# Reading a minibinder's interface with geranyltranstransferase

The starting design is an 83-residue minibinder that lays three helices against a mostly helical surface of geranyltranstransferase (farnesyl diphosphate synthase) from Bacillales.

Target: MTNLPMNKLIDEVNNELSVAINKSVMDTQLEESMLYSLNAGGKRIRPVLLLLTLDSLNTEYELGMKSAIALEMIHTYSLIHDDLPAMDNDDYRRGKLTNHKVYGEWTAILAGDALLTKAFELISSDDRLTDEVKIKVLQRLSIASGPCWNGRRSNVRYAKRRPTN

Starting binder: MSKDPEAAAEMALDLVINPWSDFSESYKEIGELSREIMHLAEDDDEDDDDDDEDEDEEEEEDLEEFFQEYAKKVRKAFKNEEK

A model of the two together, with the target as the first chain:
Amino acid sequence: MTNLPMNKLIDEVNNELSVAINKSVMDTQLEESMLYSLNAGGKRIRPVLLLLTLDSLNTEYELGMKSAIALEMIHTYSLIHDDLPAMDNDDYRRGKLTNHKVYGEWTAILAGDALLTKAFELISSDDRLTDEVKIKVLQRLSIASGPCWNGRRSNVRYAKRRPTN
Amino acid sequence: MSKDPEAAAEMALDLVINPWSDFSESYKEIGELSREIMHLAEDDDEDDDDDDEDEDEEEEEDLEEFFQEYAKKVRKAFKNEEK
């Protein structure tokens, strides 16, 4: 079996991300903000790794496409929110202005919320997965992005705010 | 030999989402490589935006090499688990 070209996977991920966002009739500014941060994403390391793992396990990797782009959306949501003034207060990421510097803080907050929520919509609506697989994927992603993950983000900010002795 | 796509999906998700998890001995090296690849993702977040195109090509070739090594190890471990 030949190795799967990484550029092909990257292109498929980029297309699927665009399709998932562009079918909405929601607020144009919010849609632009979500795509701004998604398109600023670089090498798609996380979704490509998932698809490649499935291929390497002799599983049709396209079965994991919705899960792969959901993972990228969750990653992007966390970056948008981490950059906010109340969090790391960063003006730049990867040499580009952070989302809230382009679209404002409340739009950036909502864009992160929308990306996180859309990720779970994509998996729960994936007609290529059995219900049992959907539940397991949703469980793993919600645990990975839930209180344990957000608790670590909170602890890091709490430690930064504490006065040095 | 593996006819269980559900088990494959769980393994793929664990390797990507939580590479620090305890894995069977056959998959421990794969978890370590996944963590290395994730560190490359974090470095990409902090890259300078200089205009040195040769460095960009080298980074892409290095990343593809890591992905190919990852795929090779996953296939080897999967074959061993079928026994």
């Amino acid at each position: 079996m030949t190795n799967l070209p990484m550029n092909k996977l990257i292109d498929e991920v980029n297309n699927e991300l665009s399709v998932a966002i562009n079918k909405s009739v929601m607020d144009t500014q919010l849609e632009e903000s979500m795509l701004y941060s998604l398109n600023a994403g670089g090498k798609r390391i996380r979704p490509v790794l998932l698809l490649l793992t499935l291929d390497s396990l002799n599983t049709e990797y396209e079965l994991g496409m919705k899960s792969a782009i959901a993972l990228e959306m969750i990653h992007t949501y966390s970056l948008i929110h981490d950059d906010l003034p109340a969090m790391d207060n960063d003006d730049y990421r990867r040499g580009k202005l952070t989302n809230h510097k382009v679209y404002g803080e409340w739009t950036a907050i909502l864009a992160g919320d929308a990306l996180l929520t859309k990720a779970f919509e994509l998996i729960s609506s994936d007609d290529r997965l059995t219900d049992e697989v959907k539940i397991k994927v949703l469980q793993r992603l919600s645990i990975a992005s839930g209180p344990c993950w957000n608790g670590r983000r909170s602890n890091v900010r709490y430690a930064k705010r504490r006065p040095t002795n | 030999m593996s006819k269980d796509p559900e088990a494959a999906a769980e393994m793929a998700l664990d390797l990507v989402i939580n590479p620090w998890s305890d894995f069977s001995e056959s998959y421990k090296e794969i978890g370590e490589l996944s963590r290395e690849i994730m560190h490359l993702a974090e470095d990409d977040d902090e890259d300078d935006d200089d205009d040195d195109e040769d460095e960009d090509e080298e980074e892409e070739e290095d990343l593809e090499e890591f992905f190919q090594e990852y795929a090779k190890k996953v296939r080897k471990a999967f074959k061993n688990e079928e026994k």

On binder helix 1, Ala12, Leu13, Val16 and Ile17 cover a leucine-rich patch. Helix 2 passes the target's Ile45 and Arg46, while helix 3 sets its Phe67 and Tyr70 against the target's Leu49.

All structures and binding outcomes here are computed predictions, not measurements. Each variant is built on the baseline, the best design so far, and its edits carry forward only if it becomes the new baseline.

## 1. D45Y

Binder Asp45, on helix 2, only grazes the target's His75, Leu79 and Arg93. Applied to the baseline, D45Y is predicted to be binding-neutral. The tyrosine rests against target Arg93 and Arg94, but that packing may merely offset the loss of an acid near arginines.

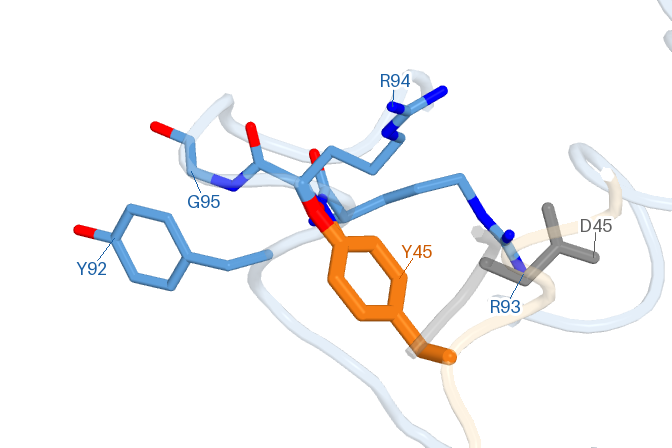
D45Y beside target Arg93 and Arg94, with the old binder laid onto the new pose (old side chain gray, new orange, target residues blue). The close-ups each come from a single predicted structure, whose polar contacts are dashed; the text goes by what most predictions agree on, which may be fewer bonds.

## 2. E6R/I17M/D49E

On helix 1, binder Glu6 pairs with target Lys136 but sits near the like-charged Glu132. Binder Ile17 touches target Leu71 and Leu141, and the binder's loop residue Asp49 skims target Gly95.

Bearing these substitutions, the binder is predicted to bind with unchanged strength. Arg6 keeps only target Val133, Met17 adds target Ala144, and Glu49 finds no steady partner. Losing both a repulsion and a salt bridge may be an even trade.

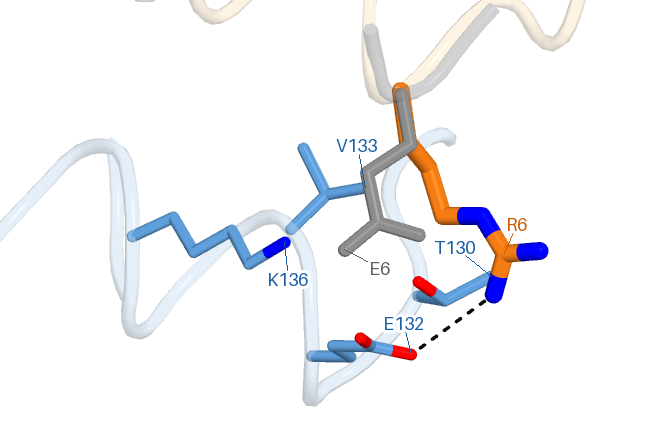
E6R near target Glu132, Val133 and Lys136.

## 3. L13D/D14F/D45P

Binder Leu13 lies against target Leu50 and Val137, its helix 1 neighbor Asp14 pairs with target Arg140, and binder Asp45 makes little contact. One would expect this variant to bind more weakly than the baseline.

No reliable pose emerges, so contacts cannot explain the loss. A charge in a hydrophobic patch and a proline in a helix are both plausible causes.

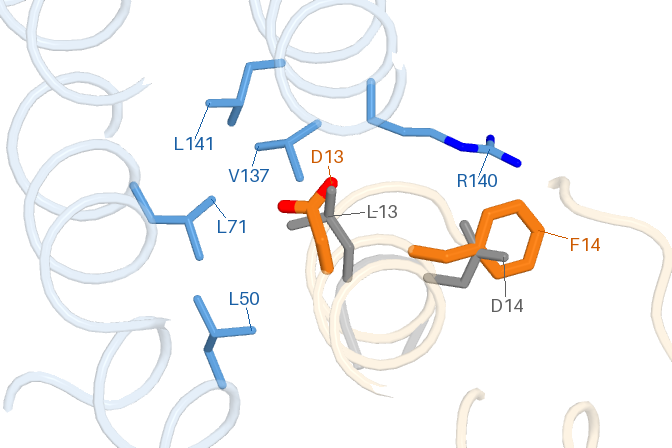
L13D and D14F with target Leu50, Val137 and Arg140.

## 4. F78Q

Binder Phe78, late in helix 3, leans on target Leu57. F78Q makes predicted binding stronger and becomes the baseline.

Glutamine still touches Leu57 and also hydrogen-bonds to its backbone. This edge of the site seems to reward an amide that can satisfy a main-chain polar group, as a phenyl ring cannot.

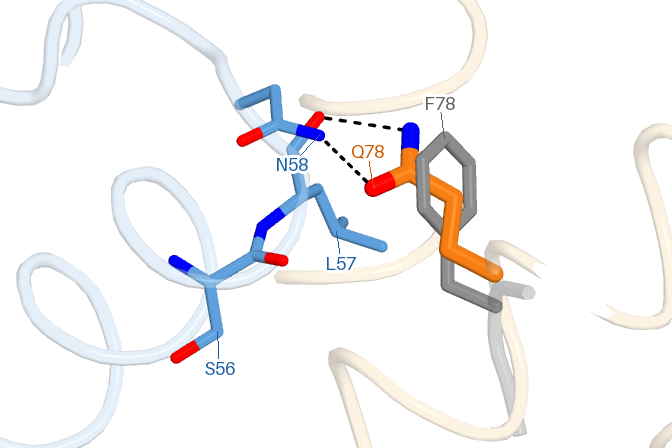
F78Q beside target Ser56, Leu57 and Asn58.

## 5. E6Q/I17L/E46D

Binder Glu6 contacts target Glu132, Val133 and Lys136, and binder Ile17 meets target Leu71, Leu141 and Ala144. On binder helix 2, Glu46 brushes target Arg93 and Arg94. Applied to the baseline, these edits favor predicted binding, and all are kept.

Gln6 hydrogen-bonds to the backbone of target Arg128 and Thr130, and to the Thr130 side chain. Leu17 trades target Ala144 for Arg140, and Asp46 forms a salt bridge with target Arg93. The new polar contacts probably help, though no edit is isolated.

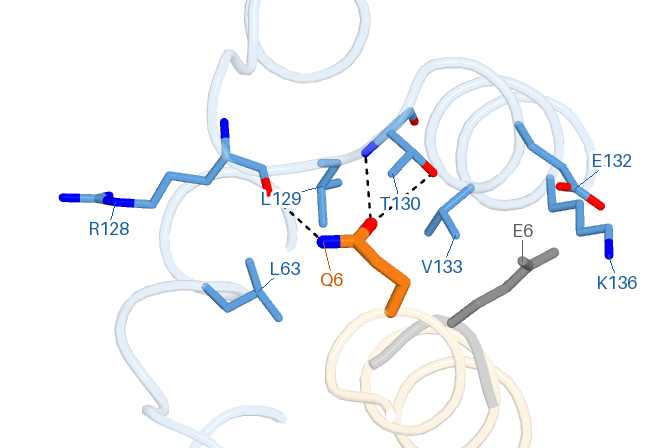
E6Q with target Arg128, Leu129, Thr130 and Glu132.

## 6. A9Q/P19S/A71V

Binder Ala9 (helix 1) touches target Leu63, binder Ala71 (helix 3) touches target Leu52, and the binder's loop residue Pro19 has no steady partner. With these substitutions, the binder is modelled to bind far less strongly.

Gln9 adds target Leu54, Val71 switches to target Thr2, and Ser19 stays free. Binder Gln6 loses target Arg128 and Leu129, suggesting that extra bulk displaces closely seated helices. Removing the proline may also loosen the loop.

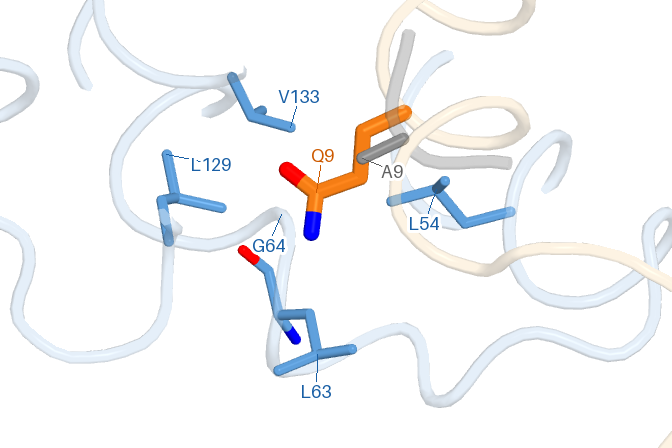
A9Q among target Leu54, Leu63 and Leu129.

## 7. E42D/Y70F

Binder Glu42, on helix 2, hardly reaches target Arg46. Binder Tyr70 lies over target Leu49 and Thr53 and hydrogen-bonds to the latter. This variant is expected to bind much more weakly than the baseline.

Asp42 gains a salt bridge to target Arg46, but Phe70 keeps only target Leu49. The missing hydroxyl is the likelier culprit, since the threonine loses its polar partner.

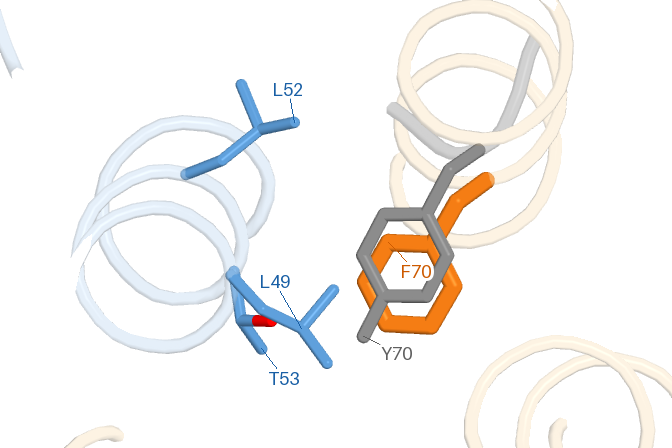
Y70F with target Leu49, Leu52 and Thr53.

## 8. A8K/E42D

Binder Ala8, on helix 1, touches target Leu57 and Thr59, while binder Glu42 again only skirts target Arg46. A8K/E42D makes computed binding stronger and becomes the baseline.

Lys8 hydrogen-bonds to the backbone of target Leu57 and Asn58, plausibly suiting the exposed carbonyls at a helix end. Asp42 pairs with target Arg46 and touches Arg157. Since E42D is tolerated here, Y70F looks more responsible for the previous result.

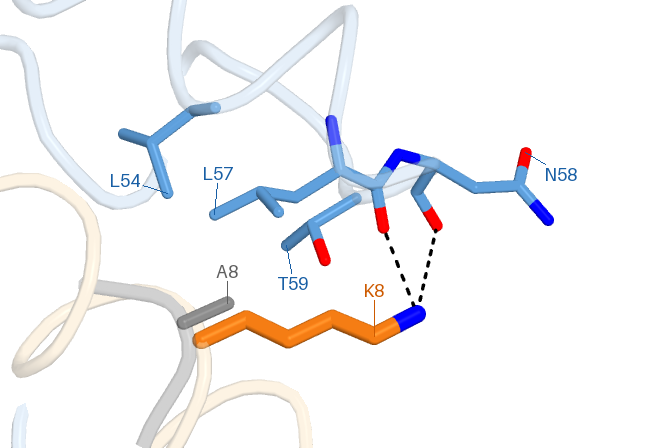
A8K beside target Leu57, Asn58 and Thr59.

## 9. L15G/A41L

Binder Leu15 (helix 1) rests on target Thr53, and binder Ala41 (helix 2) tucks against target Ile45 and Arg46. Applied to the baseline, the pair strongly disfavors predicted binding.

Gly15 makes no steady contact, Leu41 keeps only target Ile45, and binder Asp44 and Asp45 lose salt bridges to target Lys43 and Arg46. Leucine may wedge helix 2 away, while glycine may destabilize helix 1.

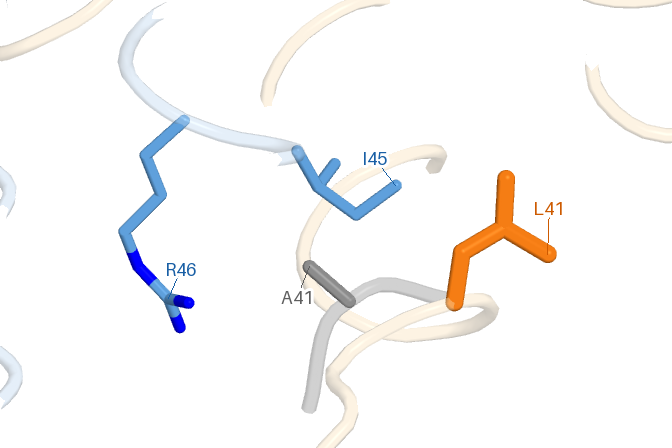
A41L with target Ile45 and Arg46.

## 10. A9L/A71N

The binder's Ala9 and Ala71 sit against target Leu63 and Leu52, respectively. Bearing A9L/A71N, the binder is predicted to bind less strongly.

Leu9 reaches target Leu54, Leu129 and Val137, and Asn71 hydrogen-bonds to target Ser56. However, binder Leu15 and Leu17 lose target Thr53 and Leu141. As in variant 6, enlarging both alanines seems to buy local contacts at the expense of overall fit.

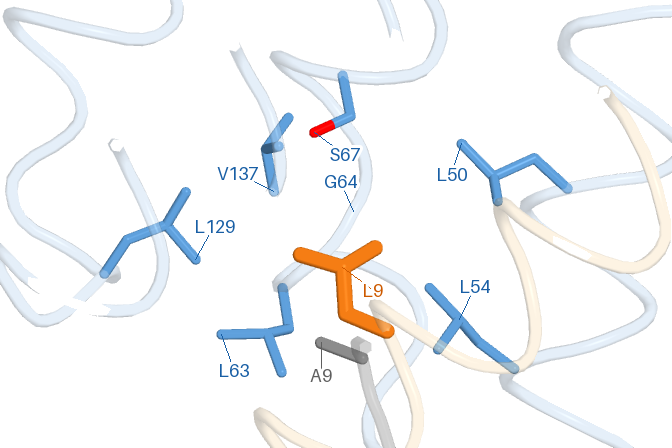
A9L among target Leu54, Leu63, Leu129 and Val137.

## 11. Q6E/A41I

Binder Gln6 grips the target loop from Arg128 to Thr130, and binder Ala41 meets target Ile45 and Arg46. One would expect this variant to bind far more weakly than the baseline.

Glu6 holds target Thr130 but loses the Arg128 backbone bond, presumably because a carboxylate cannot donate to a carbonyl. Ile41 keeps only target Ile45, and binder Asp45 loses target Arg46 and His75. That echoes A41L and suggests crowding, though both edits may contribute.

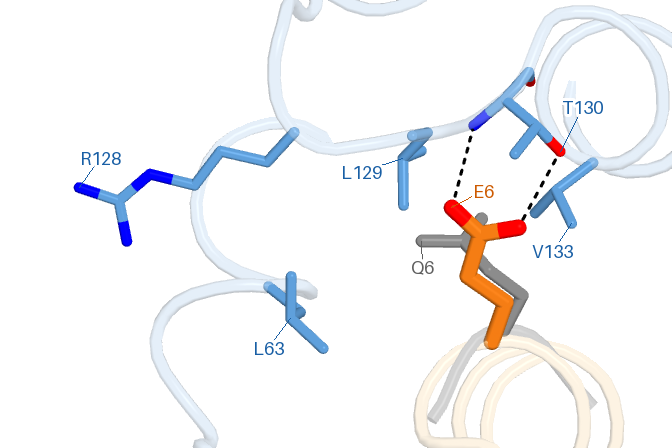
Q6E beside target Arg128, Leu129 and Thr130.

## 12. L17Y/E60R/F67L

Binder Leu17 contacts target Leu71, Arg140 and Leu141. On binder helix 3, Glu60 touches target Lys43, and Phe67 spans target Met6, Ile45, Val48, Leu49 and Leu52. Together these edits make modelled binding weaker.

Tyr17 retains only target Leu71, Arg60 has no steady partner, and Leu67 reaches just target Met6 and Leu52. Thinner hydrophobic packing is a likely cause, perhaps compounded by positive charge near Lys43.

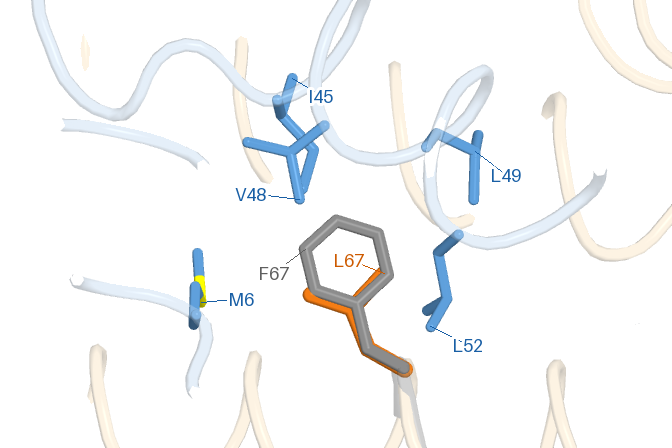
F67L with target Met6, Ile45, Val48, Leu49 and Leu52.

## 13. D48A

Asp48, in a binder loop, has only glancing contact with target Arg93 and Arg94. Applied to the baseline, D48A is computed to be binding-neutral. Alanine likewise just skims target Arg94 and Gly95, so this side chain probably contributes little.

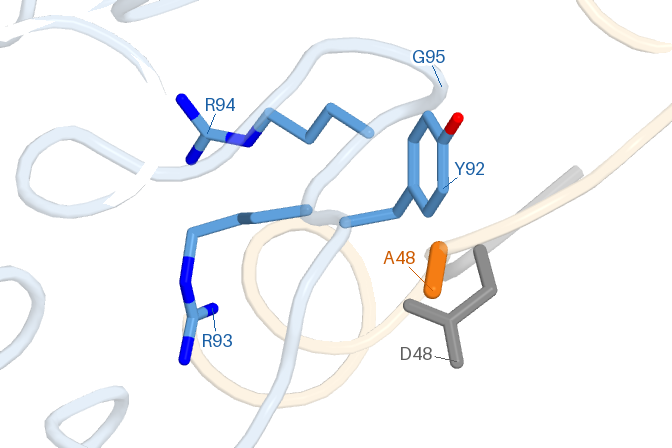
D48A near target Arg93, Arg94 and Gly95.

## 14. Y27F/S34T/D42G

Along binder helix 2, Tyr27 touches target Leu57, Ser34 grazes target Leu49, and Asp42 engages target Arg46 and Arg157. Carrying these substitutions, the binder is predicted to bind much less strongly.

Phe27 and Thr34 keep their predecessors' contacts. Gly42 gives up the Arg46 salt bridge, and binder Asp44 loses its own to target Lys43. Trading an acid for a helix-weakening glycine is the likeliest explanation, although it is not tested alone.

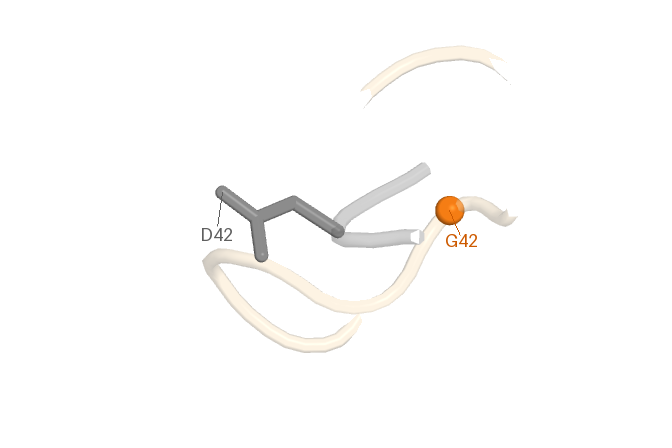
D42G, with the old binder laid onto the new pose and no target residue close enough to draw.

## 15. W20L/V74I

The binder's loop residue Trp20 has no lasting target contact, while its Val74, on helix 3, touches target Ser56 and Leu57. One would expect this variant to bind about as tightly as the baseline.

Leu20 remains unengaged, and Ile74 adds target Thr53. There appears to be room for a slightly larger side chain, but little reward.

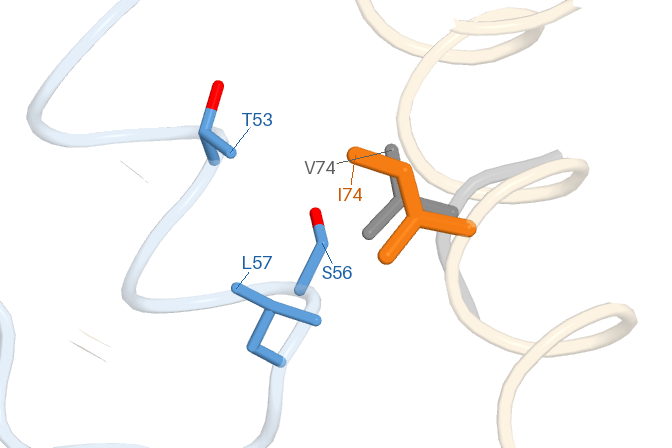
V74I with target Thr53, Ser56 and Leu57.

## 16. D14M/R75K

Binder Asp14 forms a salt bridge with target Arg140, and binder Arg75, on helix 3, touches target Thr2 and Ser56. D14M/R75K makes predicted binding stronger, and both edits are kept.

Met14 lies along target Lys136, Val137 and Arg140, while Lys75 retains only target Ser56. Lysine and arginine have long aliphatic stems, so packing against them may outweigh an exposed salt bridge, though R75K could also contribute.

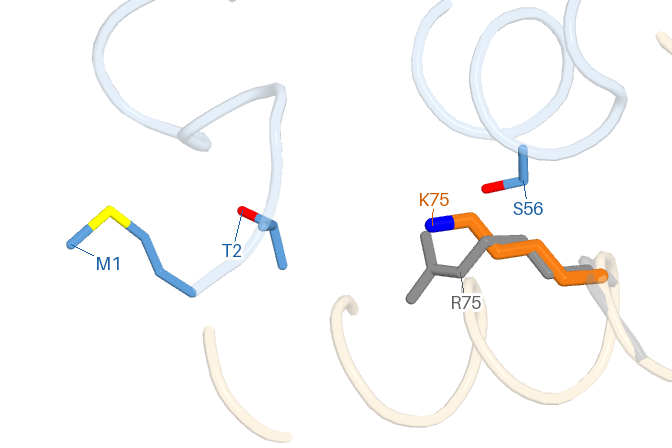
R75K near target Met1, Thr2 and Ser56.

## What this target wants

The best design is variant 16, which carries E6Q/A8K/D14M/I17L/E42D/E46D/R75K/F78Q. It has a confidently modelled interface and is predicted to bind far better than the start.

Final binder: MSKDPQAKAEMALMLVLNPWSDFSESYKEIGELSREIMHLADDDDDDDDDDDEDEDEEEEEDLEEFFQEYAKKVKKAQKNEEK

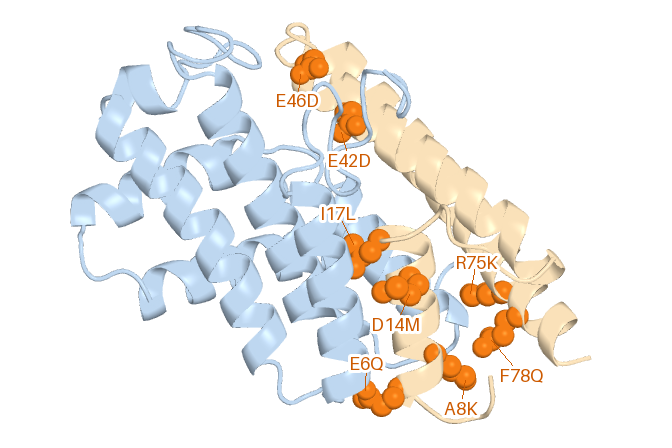
The final complex, with the target pale blue, the binder pale orange and side chains changed from the start as orange spheres.

The predictions favor a hydrophobic center. Binder Leu13, Met14, Val16 and Leu17 cover the surface around target Leu50 and Val137, and binder Phe67 spreads its ring between target Ile45 and Leu52. Binder position 70 appears to need tyrosine, whose hydroxyl meets target Thr53.

Around that center, they favor hydrogen-bond donors that reach target backbone: glutamine at binder positions 6 and 78, and possibly lysine at 8, although its bonds are absent from the final model. Acids at binder positions 42, 44 and 45 complement target Lys43, Arg46 and Arg94.

The predictions argue against enlarging binder Ala9, Ala41 or Ala71, charging Leu13, shrinking Phe67, or putting glycine or proline into the contacting helices. Those warnings come from combined edits, so each remains an inference.